The target is coenzyme PQQ synthesis protein D (PqqD) from Pseudonocardiaceae: MRVRASDISARTIGDETIVLSLSTSKYFTITGVGTRLFELLAEDRSLDDLVGAITSEYEIDADTARRDIEAFLGRLRDAELLH

The starting binder is a nanobody, numbered sequentially along its chain: EVQLVESGGGLVQPGGSLRLSCAASGRTFNIIIMAWYRQAPGKGRELVAGIIGYDTTAYADSVKGRFTISRDNAKNTLYLQMNSLRPEDTAVYYCVAVRRTRNRGFVIYELGLDYWGQGTLVTVSS

In silico complex, binder last:
Amino acid sequence: MRVRASDISARTIGDETIVLSLSTSKYFTITGVGTRLFELLAEDRSLDDLVGAITSEYEIDADTARRDIEAFLGRLRDAELLH
Amino acid sequence: EVQLVESGGGLVQPGGSLRLSCAASGRTFNIIIMAWYRQAPGKGRELVAGIIGYDTTAYADSVKGRFTISRDNAKNTLYLQMNSLRPEDTAVYYCVAVRRTRNRGFVIYELGLDYWGQGTLVTVSS
């Protein structure tokens, strides 16, 4: 899983990542742990990779992290931001 | 509120150049994206180029290498340098500004296209 490399421009401003999607002509803001997940997804990552990274960086159990990451990935798919 | 005023449109021959300007005024402190959209006769509005902040740019494939978007931090002005113009670039060009809106509880949130100028006509014809 990976954020689309083409047709997307993004920049972190303050505590948010602002994203422009050329393919949909839509703009998004990403906040919180989602900013870190979006950064990790600049490269190809498995769900296990993401869970491992988040549980190592945050005080959160693996089951909760997995559930929250899956929800976030679902939102990225709905926004057409995943490759 | 934010007001956007475009200028610089006109008639130009194929291969020519134009520079569009968009002056932003009013409550501009929370504008995080500015963009150019265009609408050709009989077509919908399409994104031409966008800029996040003042240094992160994106371009539609149809204009890459020919158009350059920029934003002047001090003047609150957006520019579009259009080179190697083609008849298919004929359209009304609109300046758009997107305001940062903070909503509680969202990790990802779609931003609205809040402000539009009245447009400036670019005609590319022999």
């Amino acid at each position: 899983m990976r954020v689309r490399a083409s047709d997307i421009s993004a920049r972190t401003i303050g505590d948010e990542t602002i994203v422009l999607s050329l393919s949909t002509s839509k703009y998004f803001t990403i906040t919180g742990v989602g900013t870190r997940l979006f950064e990790l997804l600049a490269e190809d990552r498995s769900l296990d990779d993401l869970v491992g990274a988040i549980t190592s960086e945050y005080e959160i159990d693996a089951d909760t992290a997995r559930r929250d990451i899956e929800a976030f990935l679902g939102r990225l798919r709905d926004a057409e931001l995943l490759h | 509120e934010v007001q956007l005023v475009e200028s610089g449109g006109g008639l130009v021959q194929p291969g020519g150049s134009l520079r569009l300007s968009c002056a932003a005024s009013g409550r501009t402190f929370n504008i995080i994206i500015m963009a150019w959209y265009r609408q050709a006769p009989g077509k919908g509005r399409e994104l031409v180029a966008g800029i996040i902040g003042y240094d992160t740019t994106a371009y539609a494939d149809s204009v890459k290498g020919r158009f350059t978007i920029s934003r002047d931090n001090a003047k609150n002005t957006l520019y579009l340098q259009m080179n190697s113009l083609r008849p298919e670039d004929t359209a009304v060009y609109y300046c758009v500004a997107v305001r940062r809106t903070r909503n509680r509880g969202f990790v990802i949130y779609e931003l609205g296209l809040d402000y539009w100028g009245q447009g400036t006509l670019v005609t590319v014809s022999s």

All structures and effects on binding described here are computed predictions, not measurements.

Trial 1 makes the edits A58G, F106Q and D114E. Predicted binding is far better than that of the starting design. In the binder's CDR2, A58 rests against target L20 and L22, whereas glycine only grazes S9 and L22. In CDR3, position 106 keeps its backbone hydrogen bond to target T31, and the longer E114 reaches target Y27, where D114 has no steady partner. Binder Y37 also gains a hydrogen bond to that tyrosine. This trial alone cannot divide the credit among the edits, and all three are carried forward in the parent, the best design so far.

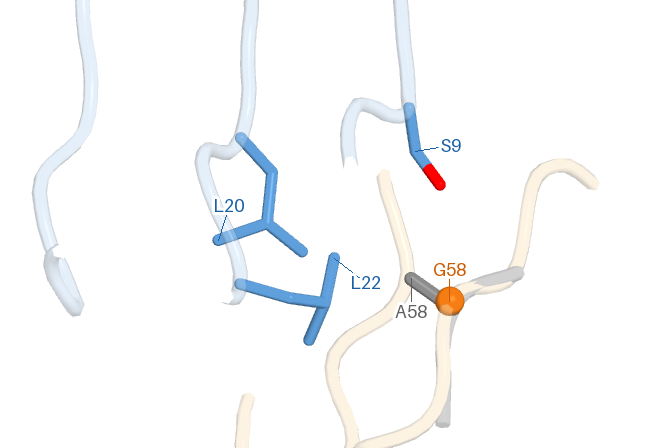
A58G beside target S9, L20 and L22, with the old side chain in gray, the new one in orange and target residues in blue. Only one of the repeated predictions is pictured each time, with dashes for its possible hydrogen bonds; the text goes by what most predictions agree on, which may be fewer bonds.

Trial 2 makes I108W in CDR3. The variant's predicted grip on the target is looser than before. I108 lies against F28 and I30 on a target strand and F72 and R75 on a target helix. Tryptophan extends to L76 and A79 as well, but the backbone hydrogen bond to R75 is lost, as is the one between binder L111 and target Y27. The bulky ring may win its extra contacts by pushing the loop out of position.

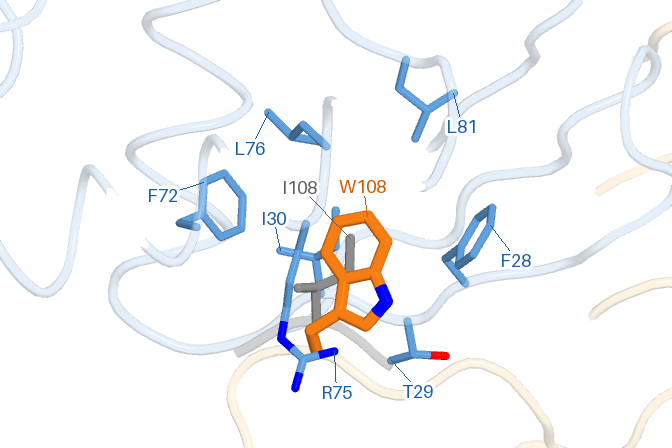
I108W among target F28, I30, F72, R75 and L76.

Trial 3 makes E114V in CDR3. The modelled interaction suffers greatly. E114 lies against target Y27, while valine finds no lasting contact, probably because it is too short to reach. Binder L111 also loses its packing against target F28, and a new salt bridge from binder E110 to target K26 does not compensate.

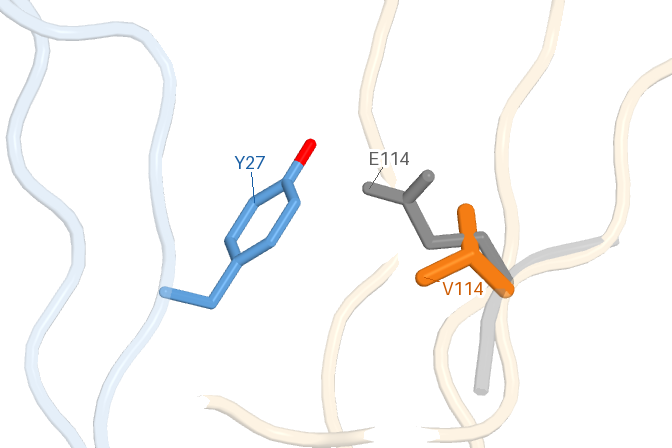
E114V beside target Y27.

Trial 4 makes I108S. In predicted binding, the advantage goes to the parent by a wide margin. Serine only brushes target T29, I30 and T31, giving up isoleucine's packing against both strand and helix. A small polar side chain seems a poor match for this largely hydrophobic patch.

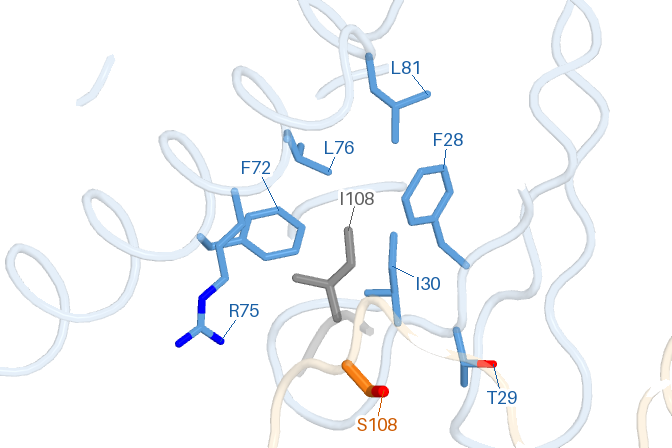
I108S among target F28, T29, I30, F72 and R75.

Trial 5 combines T57I and G58I in CDR2 with V107G in CDR3. The variant is predicted to perform far worse than the parent. In the parent, T57 makes a backbone hydrogen bond to target S9, G58 sits close to target S9 and L22, and V107 pairs its backbone with target T31 while touching F72. The variant cannot be placed reliably on the target, so there are no new contacts to interpret, and no single edit can be blamed.

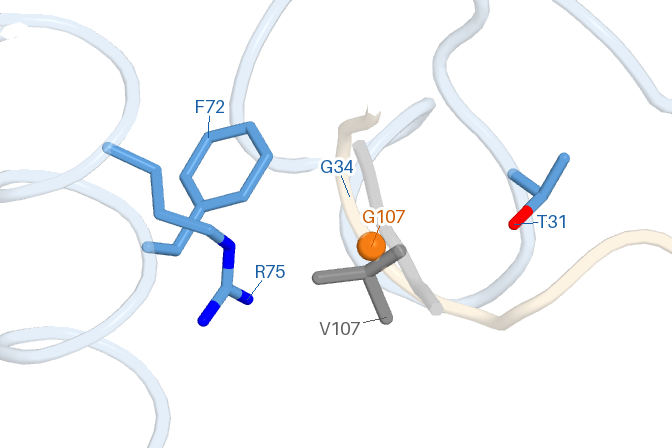
V107G with target T31, G34, F72 and R75.

Trial 6 makes G53L in CDR2. Computed binding is better than that of the parent. Glycine hardly reaches target R11, but leucine settles against both R11 and I13. Covering the isoleucine and the arginine's hydrocarbon stem plausibly outweighs the contacts that binder I32 and R100 lose with target I13. G53L joins the parent.

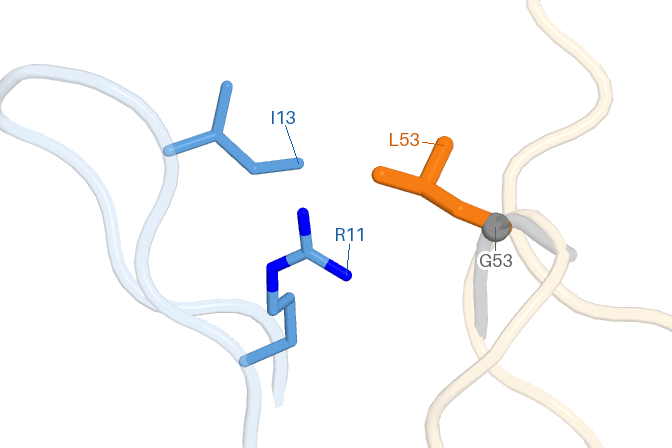
G53L beside target R11 and I13.

Trial 7 combines V98D, Q106N and E114F, all in CDR3. The variant's modelled grip is far looser than before. In the current parent, V98 and E114 both lie against target Y27, and E114 also hydrogen bonds to it. Neither D98 nor F114 holds a steady contact, while N106 keeps the backbone bond to target T31. Letting go of Y27 is the likely cost, although the edits are not separated here.

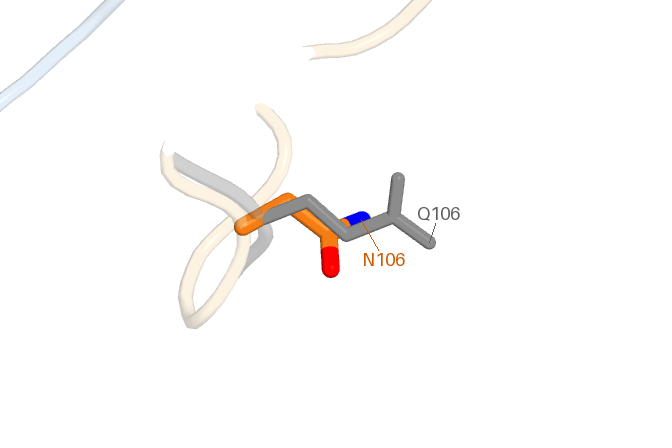
Q106N, with no target residue near enough to be drawn.

Trial 8 makes I108F. The predicted interaction is essentially unaffected. Phenylalanine keeps isoleucine's contacts with target F28, I30 and R75, and adds F72, L76, A79, L81 and a backbone hydrogen bond to R75. The contacts do not explain why this brings no gain. Taken with serine and tryptophan, it suggests that the site needs a hydrophobic side chain but does not reward extra bulk. The parent keeps I108.

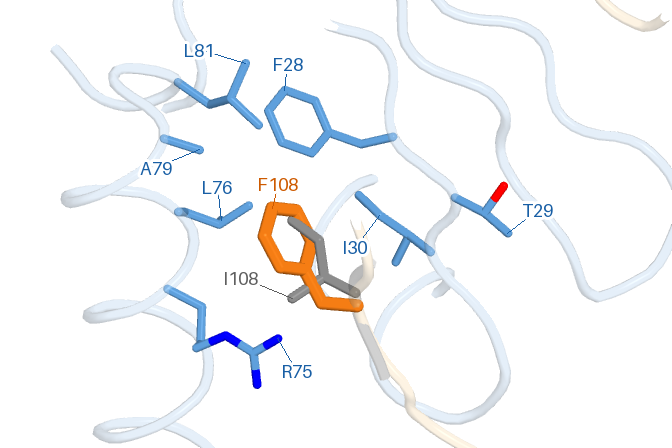
I108F among target F28, I30, R75, L76, A79 and L81.

Trial 9 makes D55G in CDR2. The predicted advantage lies with the parent. D55 forms a salt bridge with target R11, which glycine cannot do, and binder L53 also slips off that arginine. The loss of the charge pair is the simplest explanation.

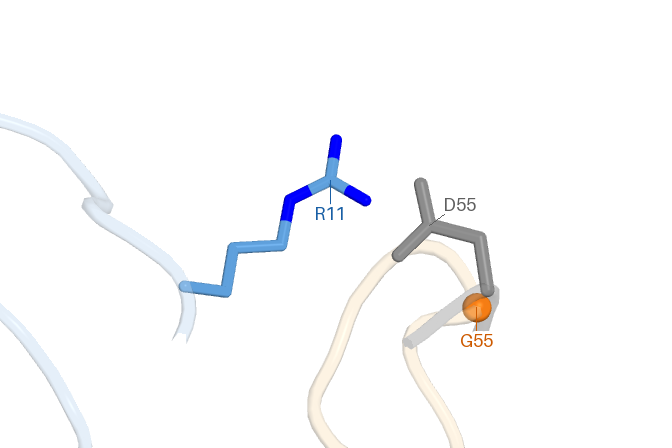
D55G beside target R11.

Trial 10 makes G58W. The variant is expected to perform far worse than the parent. Where glycine makes only glancing contact, tryptophan presses on target S9, L20, L22 and Y27. However, binder T57 loses its backbone hydrogen bond to target S9, and binder I52 and L47 lose packing against target S9 and S25, respectively. The ring appears to act as a wedge where CDR2 needs to approach closely.

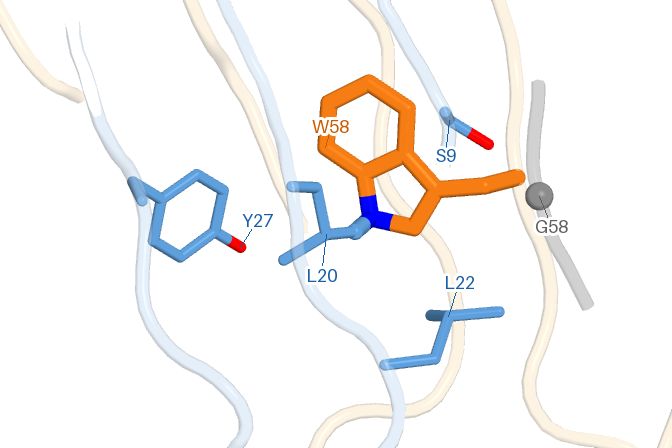
G58W among target S9, L20, L22 and Y27.

Trial 11 makes D55N. Predicted binding is worse than that of the parent. Asparagine is nearly the same shape as aspartate but is neutral, and the salt bridge with target R11 dwindles to a faint contact. Since glycine and asparagine both fall short, the negative charge is probably what matters.

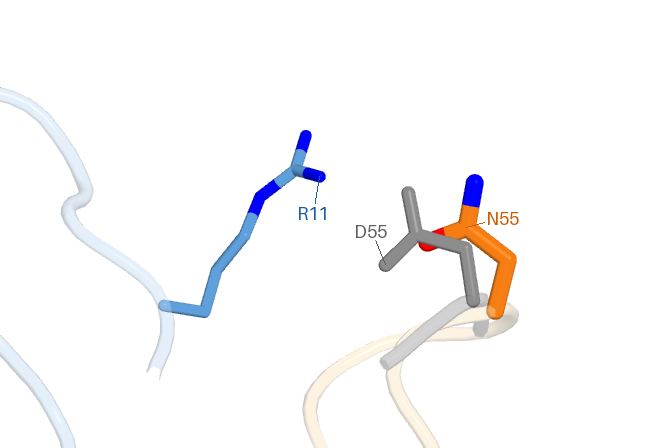
D55N beside target R11.

Trial 12 makes I51L in CDR2. The computed grip is looser than before. Isoleucine only skims target L20, and leucine only skims Y27, so their own contacts explain little. The effect may be indirect: binder Y37 loses its hydrogen bond to target Y27, and binder V98 no longer rests on that ring.

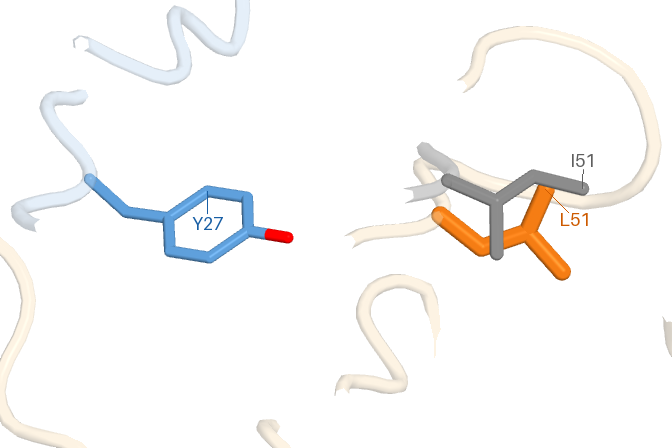
I51L near target Y27.

Trial 13 makes T56W in CDR2. The modelled interaction suffers badly. Threonine lies against target R11. Tryptophan does too, and it adds packing against target A10 and a hydrogen bond to that residue's backbone. Meanwhile, binder I52 and L53 lose their hold on target S9 and R11, respectively, and binder E114 loses its hydrogen bond to target Y27. The large ring may be displacing well-placed neighbours.

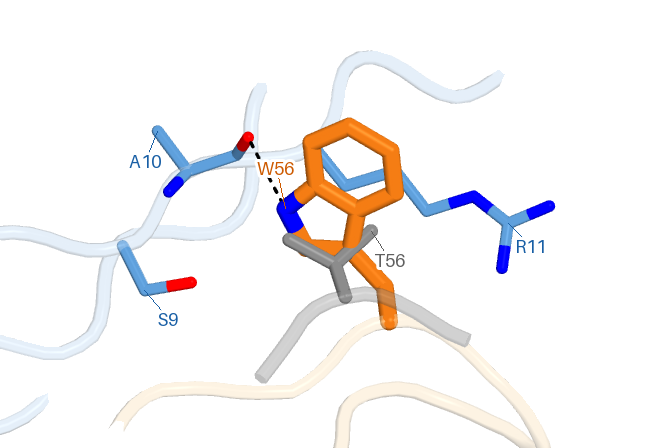
T56W with target S9, A10 and R11.

Trial 14 makes I32W in CDR1. In predicted binding, the parent has the advantage. Isoleucine touches target I18, and tryptophan spreads over I13 and E16 as well. Binder I52 loses contact with target S9, but the contacts do not clearly account for the decline.

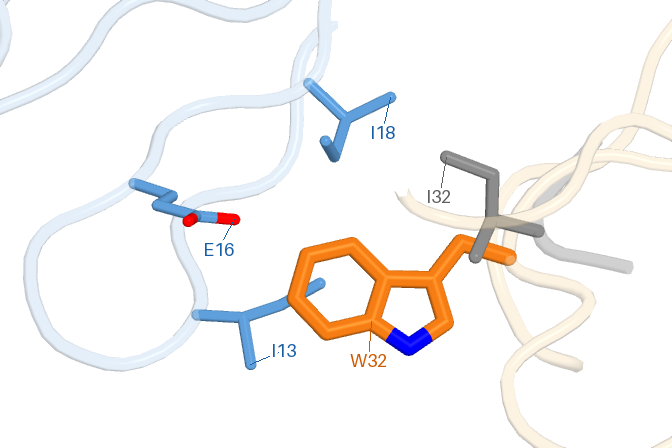
I32W with target I13, E16 and I18.

Trial 15 makes E114D, restoring the starting residue. The variant is predicted to perform worse than the parent. Aspartate keeps the charge but is one methylene shorter, and it loses both the packing and the hydrogen bond with target Y27. This reversal suggests that D114E contributes to the gain in trial 1, and that the position needs reach together with a polar tip.

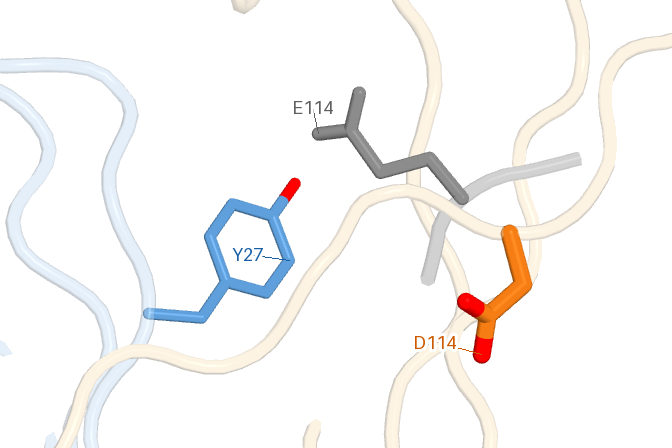
E114D beside target Y27.

Trial 16 makes Y109T in CDR3. Modelled binding is better than that of the parent. Both residues pair their backbone with target T29. The tyrosine's packing against T29 disappears, but binder L111 takes up contact there, and binder L53 gains target I18. Threonine favors extended strand conformations and may support the backbone pairing, although the contacts alone do not establish this. Y109T is kept.

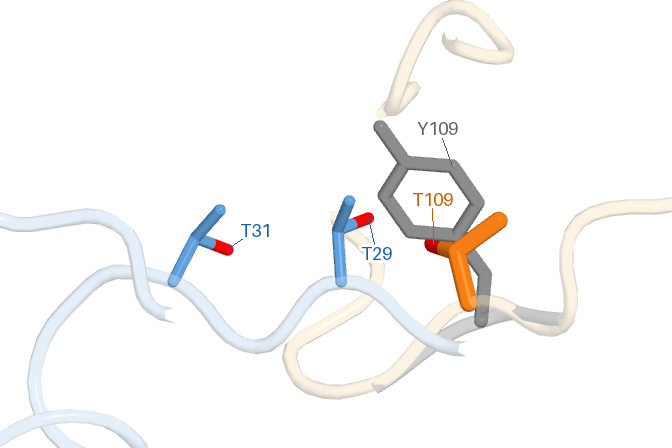
Y109T with target T29 and T31.

The best design overall carries G53L, A58G, F106Q, Y109T and D114E, and is predicted to bind far better than the start, with a confidently modelled interface: EVQLVESGGGLVQPGGSLRLSCAASGRTFNIIIMAWYRQAPGKGRELVAGIILYDTTGYADSVKGRFTISRDNAKNTLYLQMNSLRPEDTAVYYCVAVRRTRNRGQVITELGLEYWGQGTLVTVSS

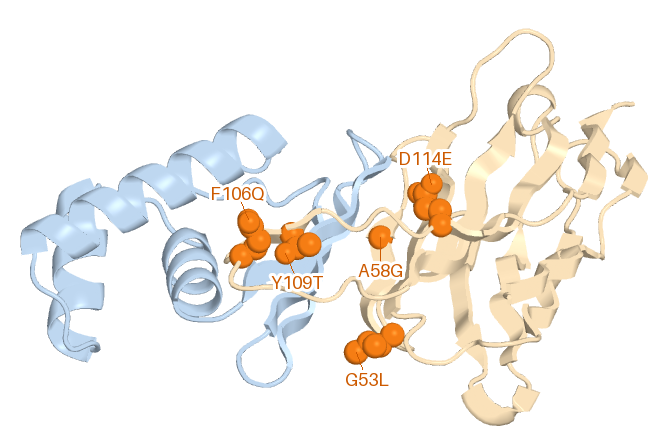
The whole final complex, with the target in pale blue, the binder in pale orange and side chains that differ from the start as orange spheres.

The predictions favor a binder that lays its CDR3 along the target strand from Y27 to T31, pairing backbones through binder positions 107, 109 and 111. Threonine suits 109 better than tyrosine. Position 108 needs a hydrophobic side chain, isoleucine or phenylalanine, to meet target F28, I30 and the nearby helix. Target Y27 is best kept surrounded by binder I33, Y37, V98, L111 and a glutamate at 114. In CDR2, the favored residues are leucine at 53 against target I13, aspartate at 55 opposite target R11, and something small at 58.

The predictions argue against removing the binder's charge at 55, shortening 114, placing serine at 108 or swapping I51 for leucine. They also disfavor tryptophan at 32, 56, 58 and 108, where it touches more of the target yet weakens predicted binding.